The target is small ubiquitin-related modifier (SUMO) from Anthemideae.

Target sequence: MKPVKSEDKKPFGNQSVHINLKVKSQDGMEVSFRIKRNTKLQTLINEYCDKQSKETKGSVILLNGDHFSAEKTPDELEMEDGDEIEFMLHMDGGGGRSSWI

Starting minibinder sequence: PSMREIMAEALKDPEFLQAMAEEFKNAEPGKYSEGMQMIMYEAAMQAEAESEDPEMQRMARRLMRRIKRNMYRMMRMMMRMMQ

Predicted complex (target, then binder):
Amino acid sequence: MKPVKSEDKKPFGNQSVHINLKVKSQDGMEVSFRIKRNTKLQTLINEYCDKQSKETKGSVILLNGDHFSAEKTPDELEMEDGDEIEFMLHMDGGGGRSSWI
Amino acid sequence: PSMREIMAEALKDPEFLQAMAEEFKNAEPGKYSEGMQMIMYEAAMQAEAESEDPEMQRMARRLMRRIKRNMYRMMRMMMRMMQ
Repeated sequence: MKPVKSEDKKPFGNQSVHINLKVKSQDGMEVSFRIKRNTKLQTLINEYCDKQSKETKGSVILLNGDHFSAEKTPDELEMEDGDEIEFMLHMDGGGGRSSWI
Repeated sequence: PSMREIMAEALKDPEFLQAMAEEFKNAEPGKYSEGMQMIMYEAAMQAEAESEDPEMQRMARRLMRRIKRNMYRMMRMMMRMMQ
């Protein structure tokens, strides 16, 4: 029996296509999500904010205490299944205007 | 040699690097002191920078991320207790 030939660089096992992530907020809310690893994290943040009736603007997201760009995907950030993201509102106090910083 | 340099050399062994990454995967917050975690973090950073093997580089980054997560969780736990 011939070994299975690899056609392309497709990953073996479709389970790696999705990743389970948790989003925690300052108010103690924790919500779990499952998204594709090639999905921009902005999509997860938008969905979290929609579920929680929160504004997406002026928010800060942290991965293990560090800022990261929501334009990146879990793959680009090398995230692991079960990783936690912290959602925090920006603390500028400027009523939706934060340009003075 | 410093403790960081000793640990960085040890992390060049793939089995040891993987074992340390696994140790920090589920470590309870506060199991390791902040100083020890900083030493390990910096050692992993050095090992990643000195490695030419992409698999070793990825595992070192994984270890660094898990350590930072544990340090952050410990800080949050302590801040909650100070209220």

All structures and binding outcomes here are predictions from modeled interfaces, not measurements.

The first variant changes Lys68 to Ser in the binder's fourth helix and is predicted to destabilize the complex. Neither it nor the starting design adopts a reliable pose on the target, so no contact can account for the difference. The starting design remains the parent.

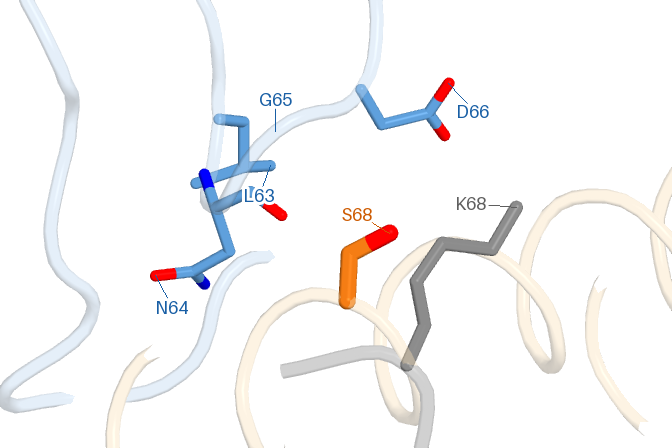
Lys68 to Ser near target Asn64, Gly65 and Asp66, with the old side chain in gray, the new one in orange and target residues in blue. In every panel, a dashed line is a polar contact in that particular model; the text goes by what most predictions agree on, which may be fewer bonds.

Mutating Lys68 to Leu is also predicted to destabilize the complex. A hydrophobic side chain fares worse than lysine, as the small polar one does, but the binder's placement is again too uncertain to show why.

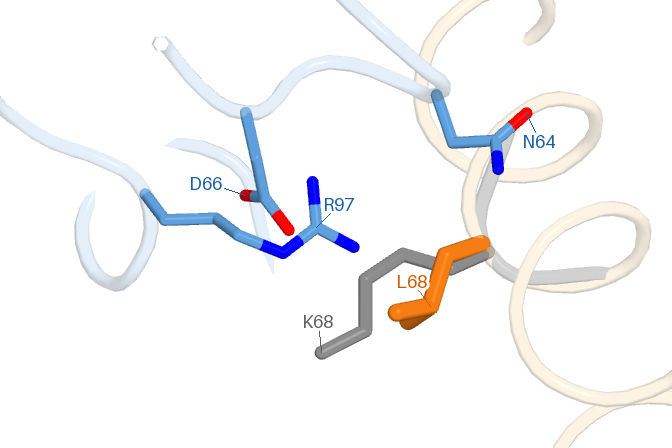
Lys68 to Leu near target Asn64, Asp66 and Arg97, with the old binder superimposed on the new pose.

For Arg69 to Ser, one residue further along, the prediction is likewise a less stable complex. The mutation removes a long, positively charged side chain, though without a settled pose the loss cannot be tied to any target residue.

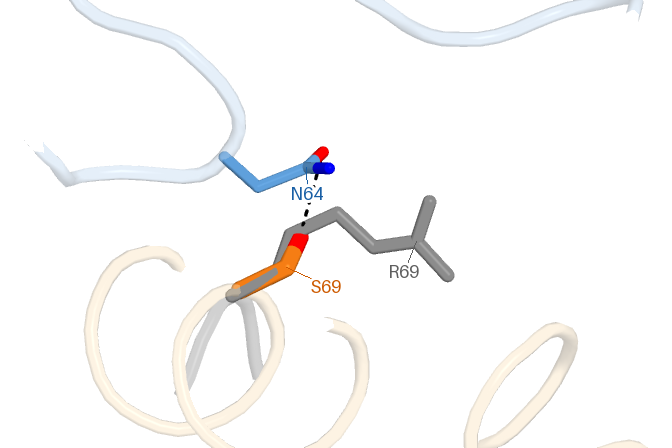
Arg69 to Ser near target Asn64, with the old binder superimposed on the new pose.

Arg58 to Tyr, earlier in the same helix, is predicted to stabilize the complex. The binder now takes a defined position, with Tyr58 resting against the target's loop residues Phe12 and Glu78. Its ring probably offers a broad, rigid surface to Phe12 and to the aliphatic part of Glu78. This variant becomes the parent.

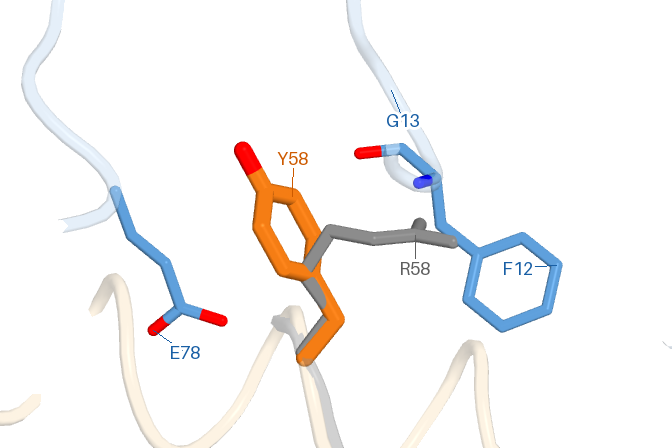
Arg58 to Tyr near target Phe12, Gly13 and Glu78, with the old binder superimposed on the new pose.

Changing Glu34 to Phe in the binder's third helix is predicted to stabilize the complex substantially. Neither side chain makes a persistent contact with the target, and the gains appear in the fourth helix: Lys68 hydrogen bonds to target Ser99, Arg69 forms a salt bridge with target Glu80, and Tyr72 lies against target Trp100. The effect seems indirect, perhaps reflecting altered packing within the binder or one less negative charge near an acidic surface. Phe34 is carried forward with Tyr58.

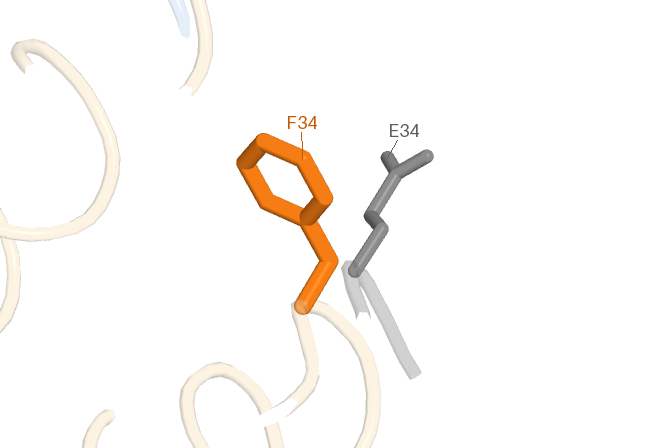
Glu34 to Phe, with no target residue near enough to be drawn.

On this new parent, Arg69 to Ser is predicted to destabilize the complex severely. Arg69 lies against target Asn64 and forms salt bridges with target Glu80 and Asp83, and with serine the binder no longer docks reliably. Serine has neither the reach nor the charge to engage these carboxylates, which likely explains the loss.

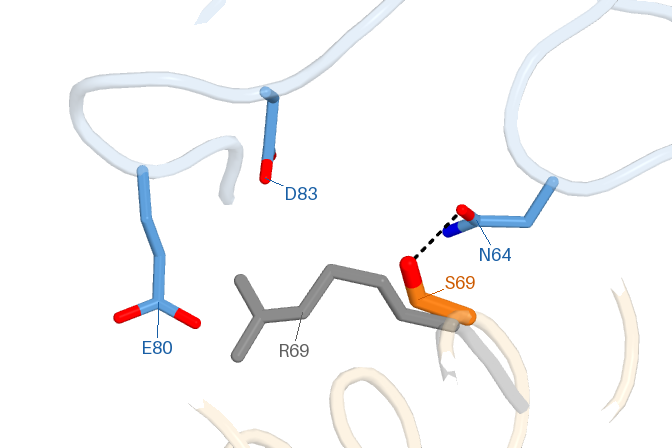
Arg69 to Ser near target Asn64, Glu80 and Asp83.

With Arg62 to His, predicted stability falls sharply. The pose becomes uncertain, although the parent's Arg62 only grazes target Glu80. So light a contact does not explain the size of the effect; the arginine may contribute a longer-range attraction that a mostly neutral histidine lacks.

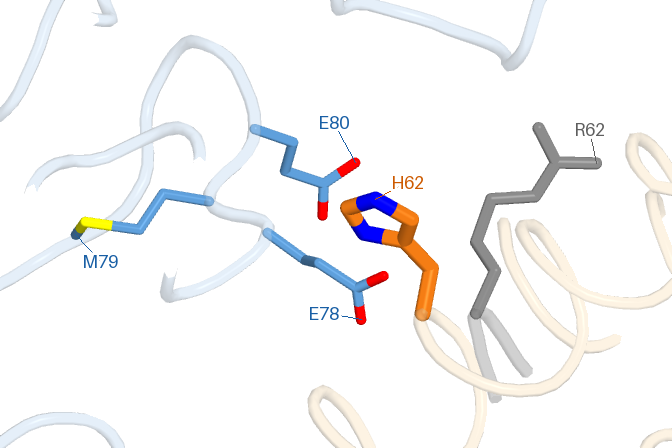
Arg62 to His near target Glu78, Met79 and Glu80.

Arg61 to Glu is predicted to be strongly destabilizing. In the parent, Arg61 forms a salt bridge with target Glu78, whereas the variant has no well-defined binding mode. Reversing the charge presumably turns an attraction into a repulsion between carboxylates.

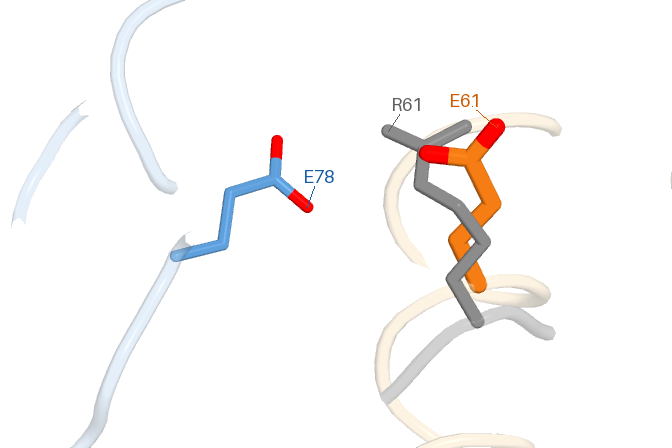
Arg61 to Glu near target Glu78.

Replacing Tyr72 with Leu is predicted to destabilize the complex markedly. The tyrosine fits against target Asn64, Gly65, Glu86 and Trp100 and hydrogen bonds to Glu86, while leucine keeps only the Asn64 contact. The binder shifts, losing the Lys68 hydrogen bond to target Ser99, the Arg69 contact with target Asn64 and the Met71 contact with target Trp100. Hydrophobicity alone appears insufficient at a site that accommodates both a flat ring and a hydroxyl.

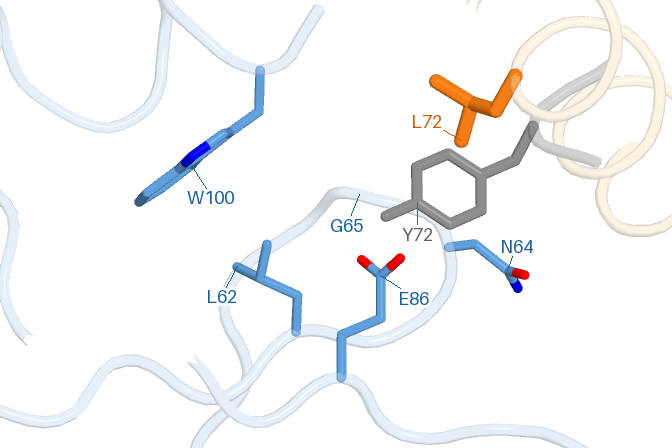
Tyr72 to Leu near target Leu62, Asn64, Gly65, Glu86 and Trp100.

Glu55 to His leaves the predicted stability essentially unchanged. Both side chains rest against target Phe12, suggesting that this contact depends little on the acidic group. The parent keeps Glu55.

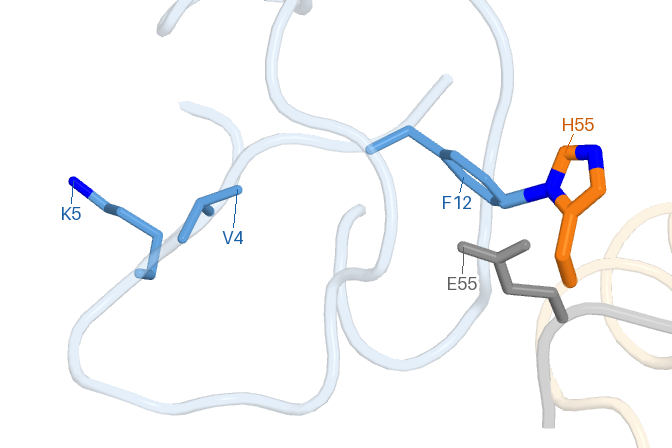
Glu55 to His near target Val4, Lys5 and Phe12.

Mutating Lys68 to Glu gives a much less stable predicted complex. The parent's lysine runs alongside target Asp66 and Ile101, forming a salt bridge with Asp66 and a hydrogen bond to target Ser99. With glutamate, no dependable pose remains, probably because a negative charge now faces Asp66.

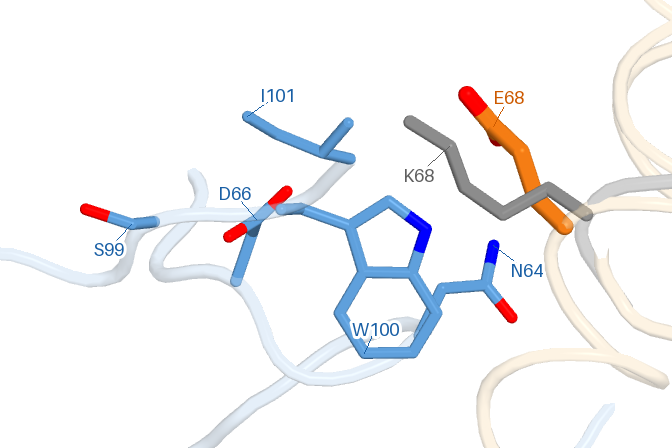
Lys68 to Glu near target Asn64, Asp66, Ser99, Trp100 and Ile101.

Lys68 to His is also predicted to destabilize the complex heavily. Histidine hydrogen bonds to target Asp66 and the backbone of target Asn64, but gives up the salt bridge and the contacts with Ser99 and Ile101. As the binder moves, its Pro54 separates from target Phe12, Arg69 loses its salt bridge with target Glu80, and Met71 leaves target Trp100. Hydrogen bonding alone seems a poor substitute for lysine's length and charge.

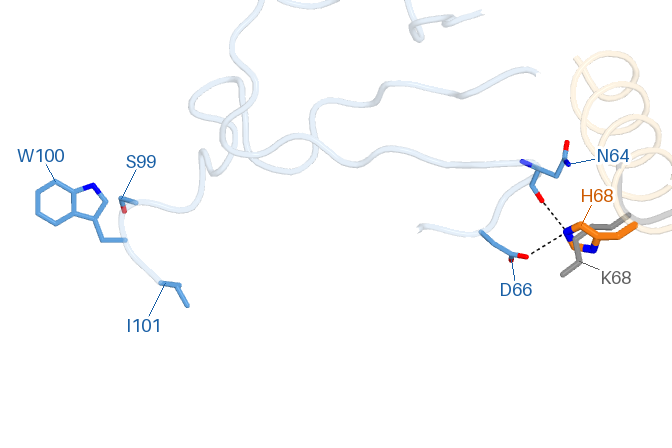
Lys68 to His near target Asn64, Asp66, Ser99, Trp100 and Ile101.

For Arg66 to Gly, the model predicts a large loss of stability. Arg66 lies against target Glu80 in a salt bridge, whereas glycine makes no lasting contact. In the shifted pose, binder Lys25, Arg62 and Arg65 pair with Glu80 instead, but Arg69 loses that partner, Tyr41 leaves target Ile101, and Lys68 no longer bonds to target Ser99. The new salt bridges apparently do not compensate, and glycine may also loosen the helix.

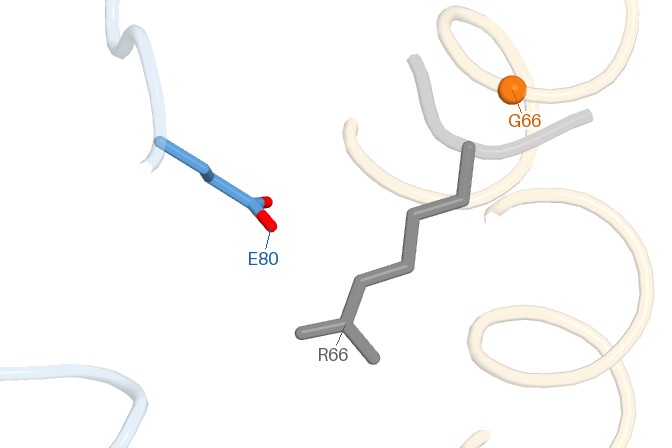
Arg66 to Gly near target Glu80.

Lys68 to Val is predicted to destabilize the complex greatly. The binder's placement becomes unreliable, consistent with a short nonpolar side chain being unable to reproduce lysine's bonds to target Asp66 and Ser99. Every replacement tried at this position lacks lysine's combination of reach and positive charge, and each fares worse.

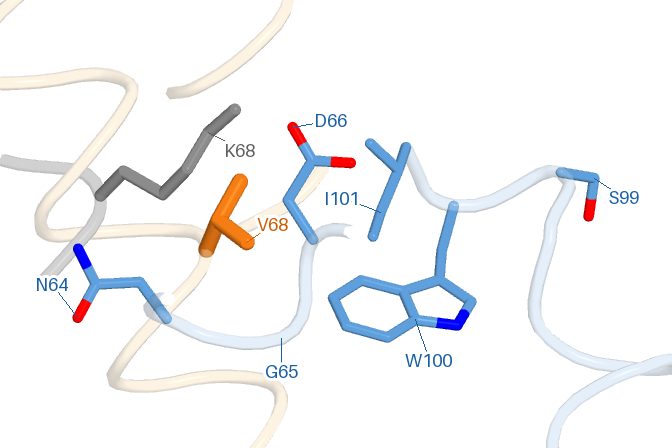
Lys68 to Val near target Asn64, Gly65, Asp66, Ser99, Trp100 and Ile101.

Tyr72 to Arg produces a steep drop in predicted stability. Arginine stays against target Asn64 and Gly65 and forms a salt bridge with Glu86, but loses Trp100. The binder repositions, gaining salt bridges from Arg62 to target Glu80 and from Arg73 to target Glu84. It also loses the contacts of Tyr41 with target Ile101, Tyr58 with target Glu78, and Lys68 with target Ser99. Because leucine and arginine both lose Trp100 and displace the binder, the tyrosine ring probably helps fix the pose.

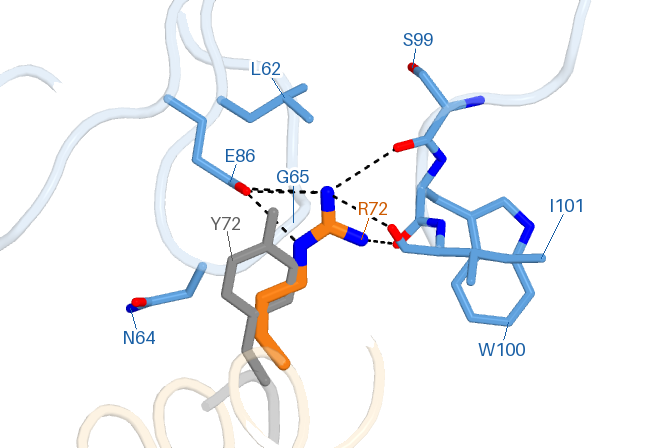
Tyr72 to Arg near target Leu62, Asn64, Gly65, Glu86, Ser99, Trp100 and Ile101.

Changing Arg76 to Gln is predicted to stabilize the complex. Arg76 forms a salt bridge with Glu84 on a target strand but also sits near the positively charged target Lys24. Neutral glutamine hydrogen bonds to target Glu86 instead. Relief of the repulsion, together with the new bond, plausibly outweighs the loss of both the Glu84 salt bridge and the one between binder Arg69 and target Glu80. The mutation is kept.

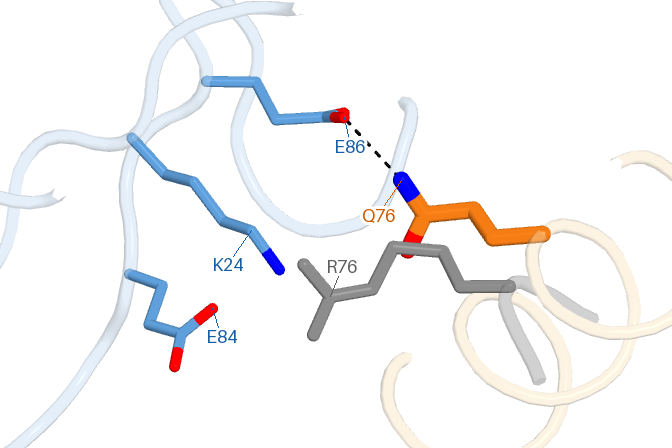
Arg76 to Gln near target Lys24, Glu84 and Glu86.

The best design combines Glu34 to Phe, Arg58 to Tyr and Arg76 to Gln. It has a confidently modeled interface and is predicted to form a far more stable complex than the starting design.

Final sequence: PSMREIMAEALKDPEFLQAMAEEFKNAEPGKYSFGMQMIMYEAAMQAEAESEDPEMQYMARRLMRRIKRNMYRMMQMMMRMMQ

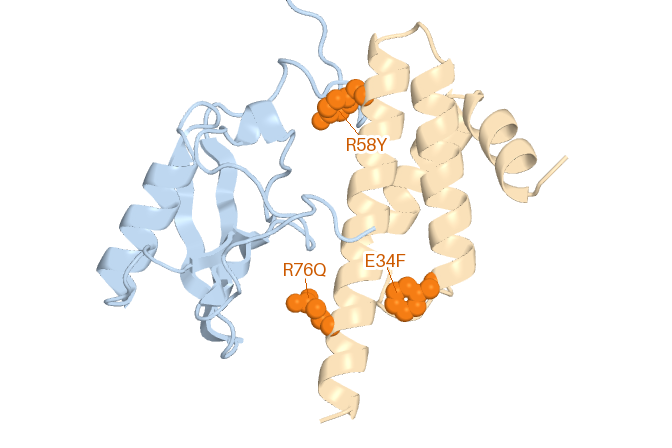
The final complex, with the target in pale blue, the binder in pale orange and the side chains that differ from the start as orange spheres.

Against this target, the predictions favor a helix that presents long, positively charged side chains to the acidic loops. Binder Arg61 and Arg65 pair with target Glu78, Arg62 and Arg66 with Glu80, Arg69 with Asp83, and Lys68 with Asp66 while also bonding to Ser99. Aromatic residues flank this stretch: Tyr58 joins Pro54 against target Phe12, and Tyr72 meets target Trp100 while hydrogen bonding to Glu86. Binder Met71, Met75 and Tyr41 add packing against target Trp100 and Ile101, though their importance is untested. Phe is preferred to Glu at binder position 34 despite making no steady contact, and position 55 accepts Glu or His.

The predictions disfavor shortening, neutralizing or reversing the basic side chains at binder positions 61, 62, 66, 68 and 69, and replacing the ring at 72, even when new salt bridges result. Positive charge is not favored everywhere, however. Near target Lys24, a neutral polar residue suits binder position 76 better, and binder Arg80 remains close to that same lysine as a possible source of repulsion.